# Mutating a nanobody against gluconokinase

A phenylalanine in a loop of gluconokinase from Pseudomonadota was the landmark of this site, and side chains from all three CDRs of the starting nanobody gathered around it. Nobody measured binding here; the structures and outcomes were all computed.

Target sequence: MAAPFWLVMGVSGSGKSTVARALAEHLGGAFIEGDDYHPRRNIELMSQGKALADADRWPWLAAVAEAATRVDTRPVVIACSALKRGYRDLLRERLPGLRVLFLQAGPDLLHARLDARRDHFMKAGLLRSQFADLEPPVGEAGVDVLDVSRPLPAVVEAALRIAG

Starting nanobody: QVQLVESGGGLVQAGGSLRLSCAASERTFIFLVEGWFRQAPGKEREFVAAINKPGDKTDYADSVKGRFTISRDNNKNTISLQMNSLKPEDTAVYYCAATRSLTDYYDPGRYSHWGQGTQVTVSS

Backbone model:
């Protein structure tokens, strides 16, 4: 049975949205950008440069899950950082059969990649704090890991092979 | 629903200037980045410029650096694109767009809201 839901997760700059869009297109499914579902409070905090706490993320993650269940097309492929196990567990509870693609890379590679893409809007230390928050999903059920040290087109090709 | 509406397009001679404006129907605090994209006939939509919500950080495509300036007026809930030293290759439909993400703002796929576009034609 083909998976009804996919989560493409990782830190900023890992290629989540690109991989998720490509996967959705390949599978004839729908793409959801998790950042689109932040409530106004979260957008306001982030616009002020403030970090989000777990309490700020639960309503957001619930909204992402709700949006995914309302889509009629399957699979639904979600791009979302989902850095902590508790966040992924909320998504799994709400989205039965969820498969996870973890886009794994070291911080030096991602810093270099973000600099090359001229991603000037990232705050100093944002990537470090994301790695500090990251609870790698290795060993969790339904998880595939992709090494993003390869060029993004090759990462996309690998994701498509995993999905079949 | 937030609607984005562009204005200021038109016909101009090479070397000339135009100023595009983009107005949002509601408060813009629900987006983190706003930007301009353009699309010439037969080509993909390409990044032109982006500005963050506070207005203190900007970025530009290499092809327009030094010629185009994006700015924000939060009192009027608008962003603008001042286009100087225009070239025939700048001819395109220009779109404003908004996203709730701080990363990959050069990628049109990150943007959830788009204007309908305004035509800019630069004659040689």
């Amino acid at each position: 049975m083909a998976a009804p839901f996919w989560l493409v997760m990782g830190v900023s700059g890992s290629g989540k949205s690109t991989v998720a869009r490509a996967l959705a297109e390949h599978l004839g499914g729908a793409f959801i950008e998790g950042d689109d579902y932040h409530p106004r409070r979260n957008i306001e905090l982030m616009s002020q440069g403030k970090a989000l706490a777990d309490a700020d993320r639960w309503p957001w993650l619930a909204a992402v899950a709700e949006a995914a269940t309302r889509v009629d097309t399957r699979p639904v492929v979600i791009a979302c950082s989902a850095l902590k196990r508790g966040y992924r567990d909320l998504l799994r509870e709400r989205l039965p059969g969820l498969r996870v693609l973890f886009l794994q890379a070291g911080p030096d590679l991602l810093h270099a990649r973000l600099d090359a893409r001229r991603d000037h809007f990232m705050k100093a230390g944002l990537l470090r704090s994301q790695f500090a928050d990251l609870e790698p999903p290795v060993g969790e059920a339904g998880v595939d890991v992709l090494d993003v040290s390869r060029p993004l087109p090759a990462v996309v090709e690998a994701a498509l092979r995993i999905a079949g | 629903q937030v609607q984005l509406v562009e204005s200021g397009g038109g016909l101009v001679q090479a070397g000339g200037s135009l100023r595009l404006s983009c107005a949002a129907s509601e408060r813009t605090f629900i987006f983190l980045v706003e930007g301009w994209f353009r699309q010439a006939p037969g080509k993909e939509r390409e990044f032109v410029a982006a500005i963050n919500k506070p207005g203190d950080k900007t970025d530009y495509a290499d092809s327009v650096k030094g010629r185009f300036t994006i700015s924000r007026d939060n009192n009027k809930n608008t962003i603008s694109l001042q286009m100087n030293s225009l070239k025939p290759e700048d001819t395109a439909v220009y779109y404003c767009a908004a996203t709730r993400s701080l990363t990959d703002y050069y990628d049109p796929g990150r943007y959830s809201h788009w204007g309908q576009g305004t035509q800019v034609t630069v004659s040689s």

Numbering is sequential along each chain and follows no antibody scheme. The phenylalanine was target Phe121. Each step mutated the incumbent, meaning the best nanobody so far.

## Step 1: Arg100→Gln

Arg100 in CDR3 hydrogen-bonded to the target's Asp36 backbone and lay against its Ile43. The mutation weakened predicted affinity and was dropped. The variant could not be placed reliably, but glutamine may have lacked the reach or charge suited to this acidic patch.

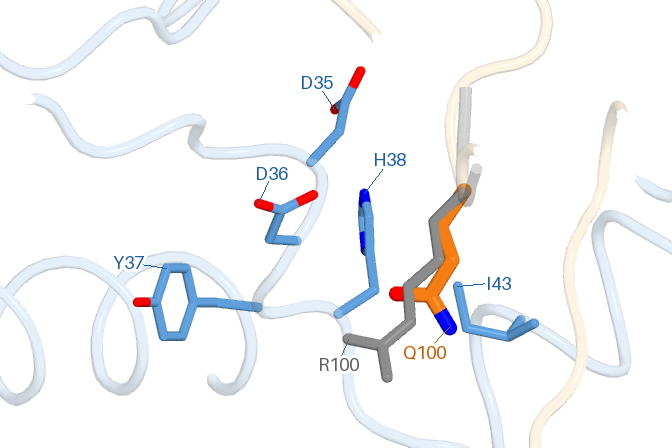
Arg100→Gln, with the old side chain gray, the new one orange, and target residues including Asp36 and Ile43 blue. Each close-up shows one of several predicted models, with close polar atoms joined by dashes; the text follows the consensus of the predictions, so the two can differ.

## Step 2: Asp59→Gln

Asp59 in CDR2 only grazed target Arg118, His120 and Phe121. With glutamine there, the incumbent was roughly matched as a predicted binder and stayed on. Gln59 bonded to the target's Arg118 backbone and rested on its Phe121, apparently for little net gain.

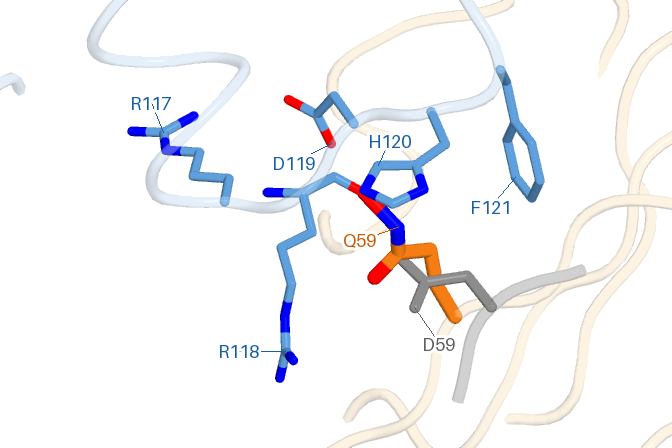
Asp59→Gln beside target Arg118, His120 and Phe121.

## Step 3: Arg110→Phe

Arg110 in CDR3 hydrogen-bonded to target Ser17 and formed salt bridges with target Glu33 and Asp35. Relative to the incumbent, the modelled interaction was far weaker. No dependable pose emerged, though a phenyl ring could supply none of those polar bonds.

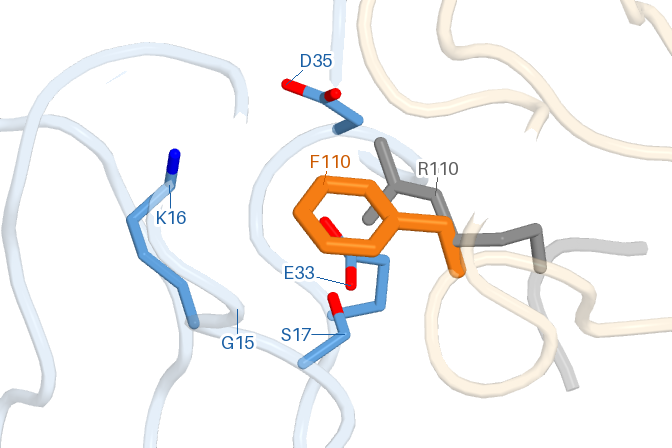
Arg110→Phe beside target Ser17, Glu33 and Asp35.

## Step 4: Tyr105→Asp

Tyr105 in CDR3 leaned on target Asp119 and Phe121. Aspartate lowered predicted affinity. Its placement was uncertain, but losing a ring and bringing a negative charge near target Asp119 were plausible costs.

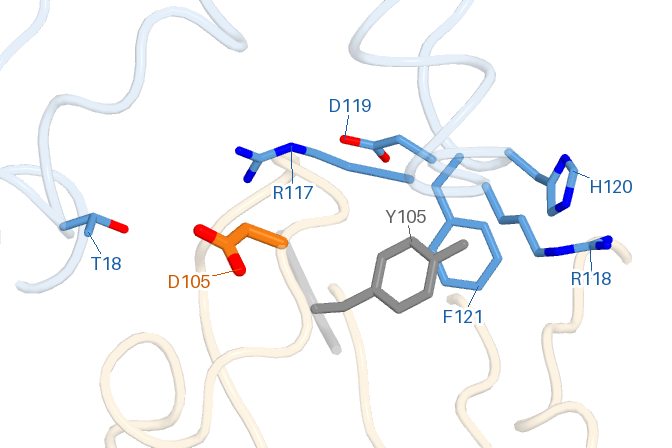
Tyr105→Asp, overlaid on the earlier pose, near target Asp119 and Phe121.

## Step 5: Lys57→Ser/Arg100→Lys/Tyr106→Arg

Lys57 in CDR2 touched target Phe121. In CDR3, Arg100 held target Asp36 and Ile43, and Tyr106 lay on target Arg117. Once these went in, the incumbent was outperformed in the prediction, and all three were carried forward.

Ser57 kept its contact, Lys100 bonded to the backbones of both target Asp36 and His38, and Arg106 met target Asp119. The binder's Leu102 also gained packing and a backbone hydrogen bond with target Phe121. The added bonds may have helped, but no single mutation could be credited.

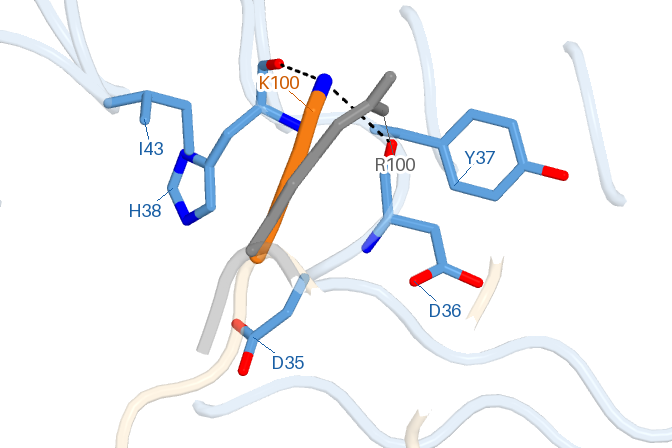
Arg100→Lys beside target Asp36, His38 and Ile43.

## Step 6: Leu32→Pro/Asp104→Arg/Tyr105→Arg

Leu32 in CDR1 covered the target's helical Ile43, Met46 and Ser47. In CDR3, Asp104 formed a salt bridge with target Arg117, and Tyr105 lined the target loop from Arg118 to Phe121. Against the incumbent, computed binding was much weaker, with no trustworthy pose. Proline may have distorted CDR1, or the new arginines may have repelled the target's own.

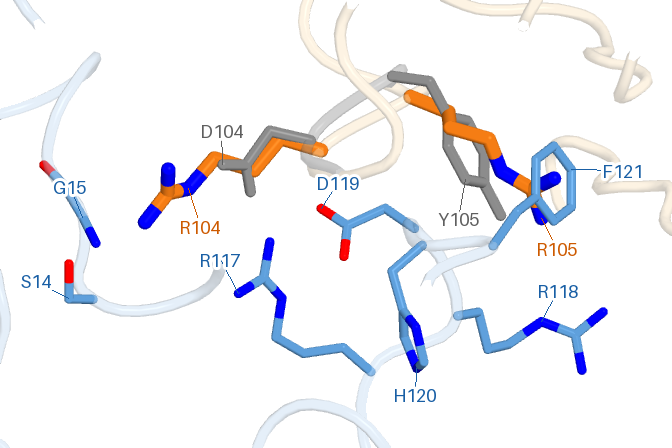
Asp104→Arg/Tyr105→Arg, overlaid on the earlier pose, near target Arg117, Arg118 and Phe121.

## Step 7: Lys100→Val

Lys100 bonded to the target backbone at Asp36 and His38. Valine cut predicted affinity sharply. It touched target Asp35 and Ile43 but made neither bond, and the binder's Ser101 lost its hydrogen bond to target Asp35. Together with the glutamine result, this suggested a need for a long, positively charged side chain.

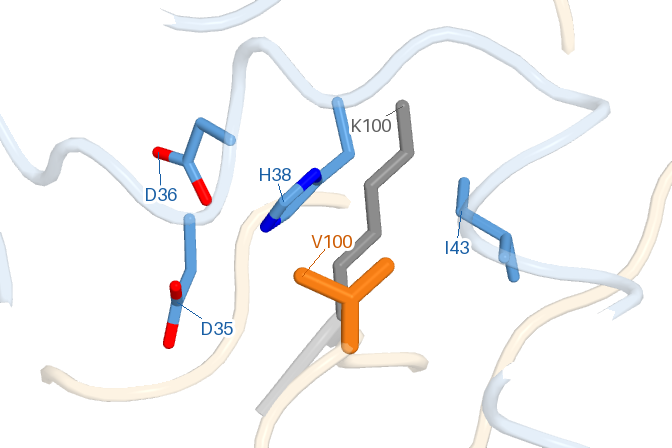
Lys100→Val beside target Asp35, Asp36, His38 and Ile43.

## Step 8: Phe29→Val

Phe29 in CDR1 only brushed target Arg40. With valine in place, the incumbent was beaten on predicted binding, and the mutation was kept. Val29 made equally little contact, so the interface did not explain the gain.

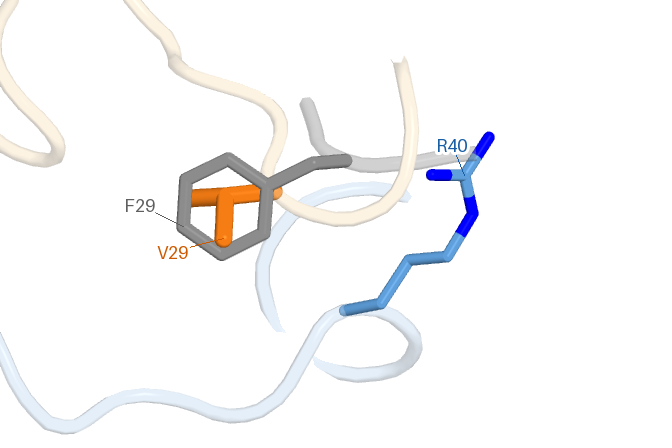
Phe29→Val near target Arg40.

## Step 9: Val33→Trp/Ser57→Asn/Tyr105→Trp

These three residues, one from each CDR, all touched target Phe121. Compared with the incumbent, the modelled interaction was far weaker. The pose was unresolved, but two tryptophans may have overcrowded the space around the target's ring.

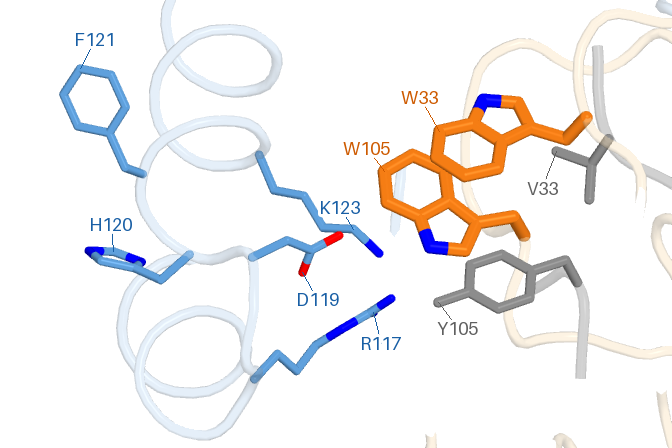
Val33→Trp/Tyr105→Trp around target Asp119, His120 and Phe121.

## Step 10: Ile30→Arg/Lys100→Phe/Arg106→Trp

Ile30 in CDR1 sat against target Arg40, Ile43 and Glu44, Lys100 held its two bonds to the target backbone, and Arg106 had no steady partner at this point. The trio greatly reduced predicted affinity. Trp106 reached target Leu114 and Arg117, but Arg30 merely skimmed target Ile43 and Phe100 lost both bonds. Those losses probably outweighed the new packing.

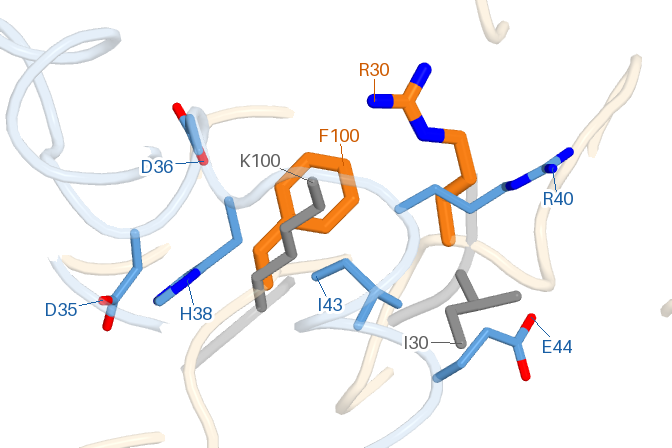
Ile30→Arg/Lys100→Phe near target Asp36, His38, Arg40 and Ile43.

## Step 11: Thr103→Met

Thr103 in CDR3 touched target Met122. With methionine there, the incumbent was overtaken as a predicted binder, and the mutation was carried forward. Met103 additionally reached target Ser12, Leu114 and His120, probably filling space that threonine had left empty. The binder's Tyr105 gained a backbone bond with target Asp119, while its Arg110 lost the salt bridge to target Asp35.

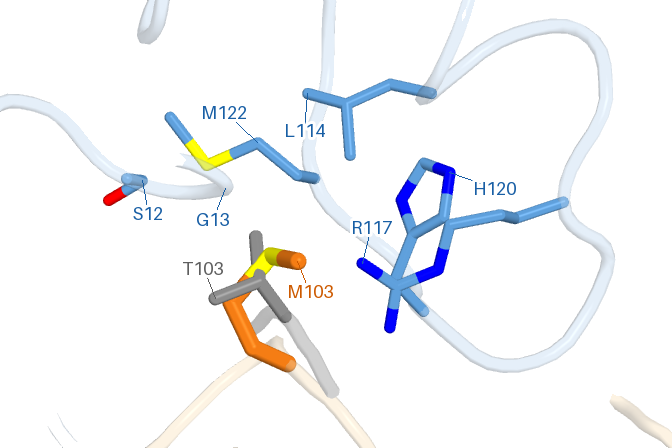
Thr103→Met among target Ser12, Leu114, His120 and Met122.

## Step 12: Asn52→Tyr

Asn52 in CDR2 bordered target Phe121. Relative to the incumbent, tyrosine made computed binding much weaker. Tyr52 still met the ring, but the binder's Met103 lost touch with target Leu114, hinting that the extra bulk had shifted the fit.

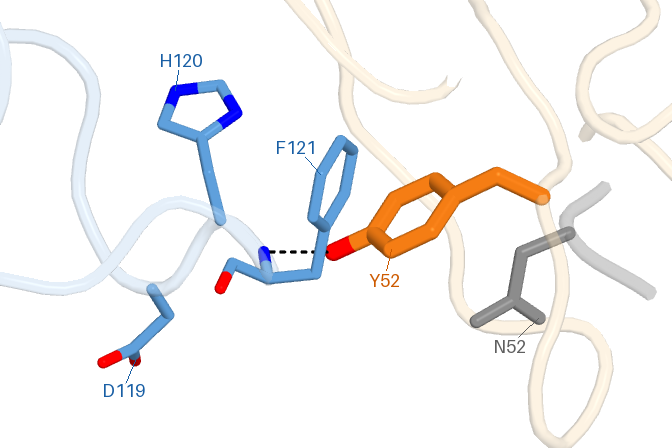
Asn52→Tyr beside target His120 and Phe121.

## Step 13: Asp104→Pro

Asp104 paired with target Arg117 and shared a backbone hydrogen bond with target Asp119, despite the two aspartates' like charges. Proline weakened predicted affinity severely. Pro104 simply rested on target Asp119, and the binder's Met103 left target Ser12. Proline has neither a charge nor a backbone NH, which likely accounted for the loss.

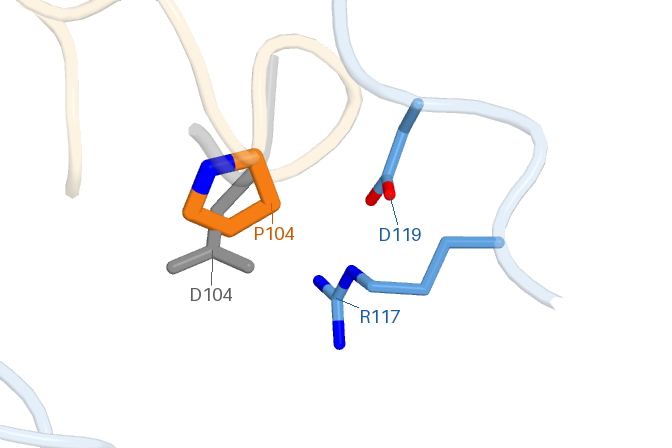
Asp104→Pro beside target Arg117 and Asp119.

## Step 14: Pro54→Lys

Pro54 in CDR2 lay against target Ser47. With lysine substituted, the incumbent was about equalled in predicted binding and was retained. Lys54 scarcely reached that serine, suggesting the contact mattered little.

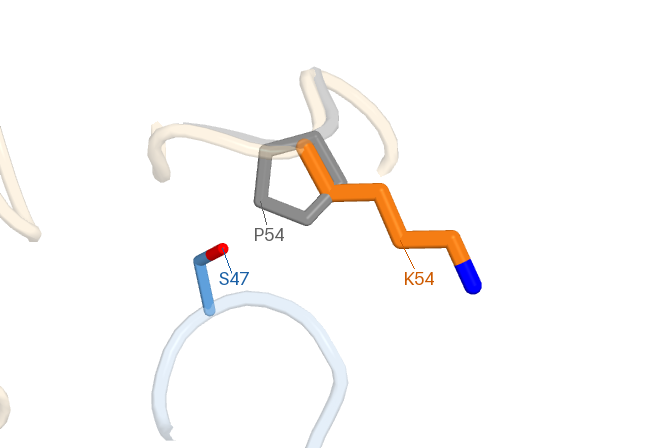
Pro54→Lys near target Ser47.

## Step 15: Gly109→Glu

Gly109 in CDR3 made only glancing contact with target Arg21. Next to the incumbent, the modelled interaction was neither clearly stronger nor weaker, so glycine stayed. Glu109 did form a salt bridge with that arginine, but the cost of shedding water may have cancelled the benefit.

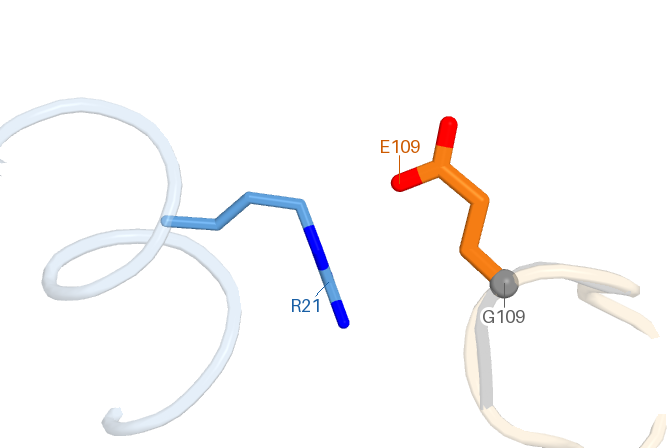
Gly109→Glu near target Arg21.

## Step 16: Ser57→Tyr

Ser57 flanked target Phe121. Tyrosine reduced predicted affinity. It touched the same residue, so the contacts gave no clear cause, although a small side chain may simply have fitted better.

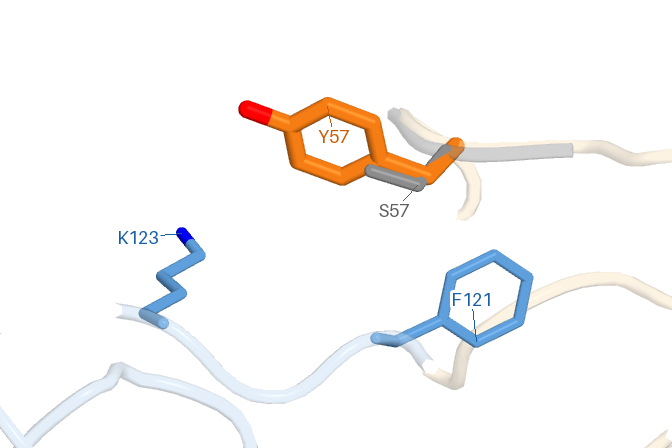
Ser57→Tyr beside target Phe121 and Lys123.

## Step 17: Leu32→Ile/Asn52→Phe/Lys100→Arg

Leu32 covered target Ile43, Met46 and Ser47, Asn52 met target Phe121, and Lys100 bonded to target Asp36 and His38. With these changes made, the incumbent remained by far the better predicted binder. The variant had no reliable pose. A ring at position 52 was a suspect, given step 12, but the effects could not be separated.

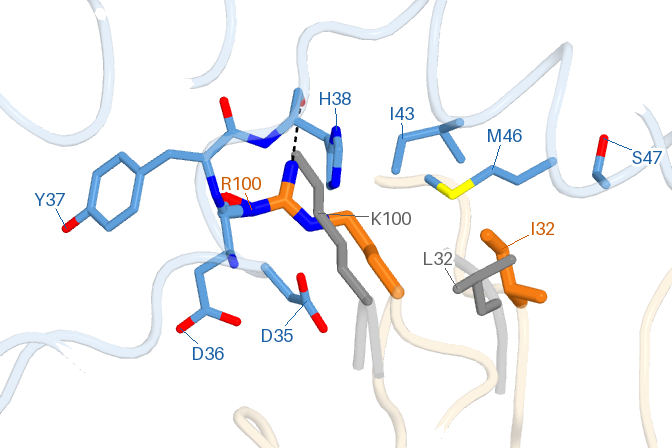
Leu32→Ile/Lys100→Arg near target Asp36, His38, Ile43 and Met46.

## Step 18: Ile30→His/Ser57→Asp/Gly109→Asn

Ile30 contacted target Arg40, Ile43 and Glu44, Ser57 touched target Phe121, and Gly109 grazed target Arg21. Relative to the incumbent, the computed interaction was weaker. His30 and the Asn109 backbone hydrogen-bonded to target Arg40 and Arg21 respectively, and Asp57 formed a salt bridge with target Lys123. These gains perhaps failed to repay the lost packing on target Glu44 and the lost bond from the binder's Arg27 backbone to target Arg40.

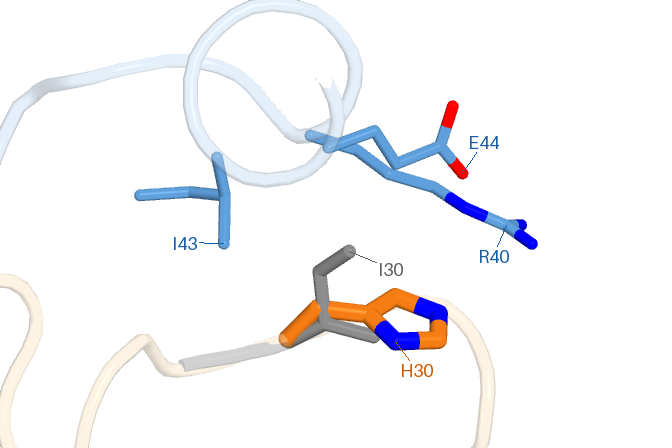
Ile30→His beside target Arg40, Ile43 and Glu44.

## The resulting design

The best design came from step 11 and carried Phe29→Val/Lys57→Ser/Arg100→Lys/Thr103→Met/Tyr106→Arg. It was predicted to bind far better than the start, and its interface was modelled with confidence.

Final nanobody: QVQLVESGGGLVQAGGSLRLSCAASERTVIFLVEGWFRQAPGKEREFVAAINKPGDSTDYADSVKGRFTISRDNNKNTISLQMNSLKPEDTAVYYCAATKSLMDYRDPGRYSHWGQGTQVTVSS

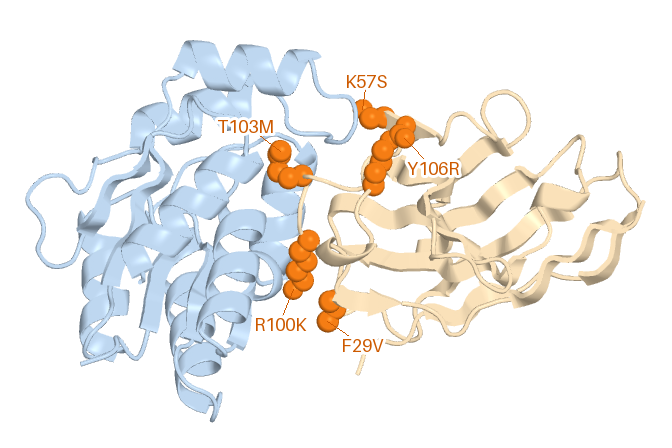
The final complex, with the target pale blue, the binder pale orange and the mutated side chains as orange spheres.

## What this target wanted

The predictions favored surrounding target Phe121 with compact side chains at binder positions 33, 50, 52 and 57, alongside Leu102 and Tyr105. Every variant that added an aromatic ring at 33, 52 or 57 fared worse. In CDR1, the aliphatic Ile30 and Leu32 covered the target helix around Ile43, and valine was preferred to phenylalanine at 29.

In CDR3, the predictions favored lysine at 100 to reach the target backbone, a long, flexible methionine at 103, aspartate at 104 for its salt bridge and backbone bond, and arginine at 110 against target Ser17. They argued against uncharged residues at 100, proline at 104, aspartate at 105 and phenylalanine at 110. Extra polar contacts from positions 59 and 109 brought no clear gain in predicted affinity.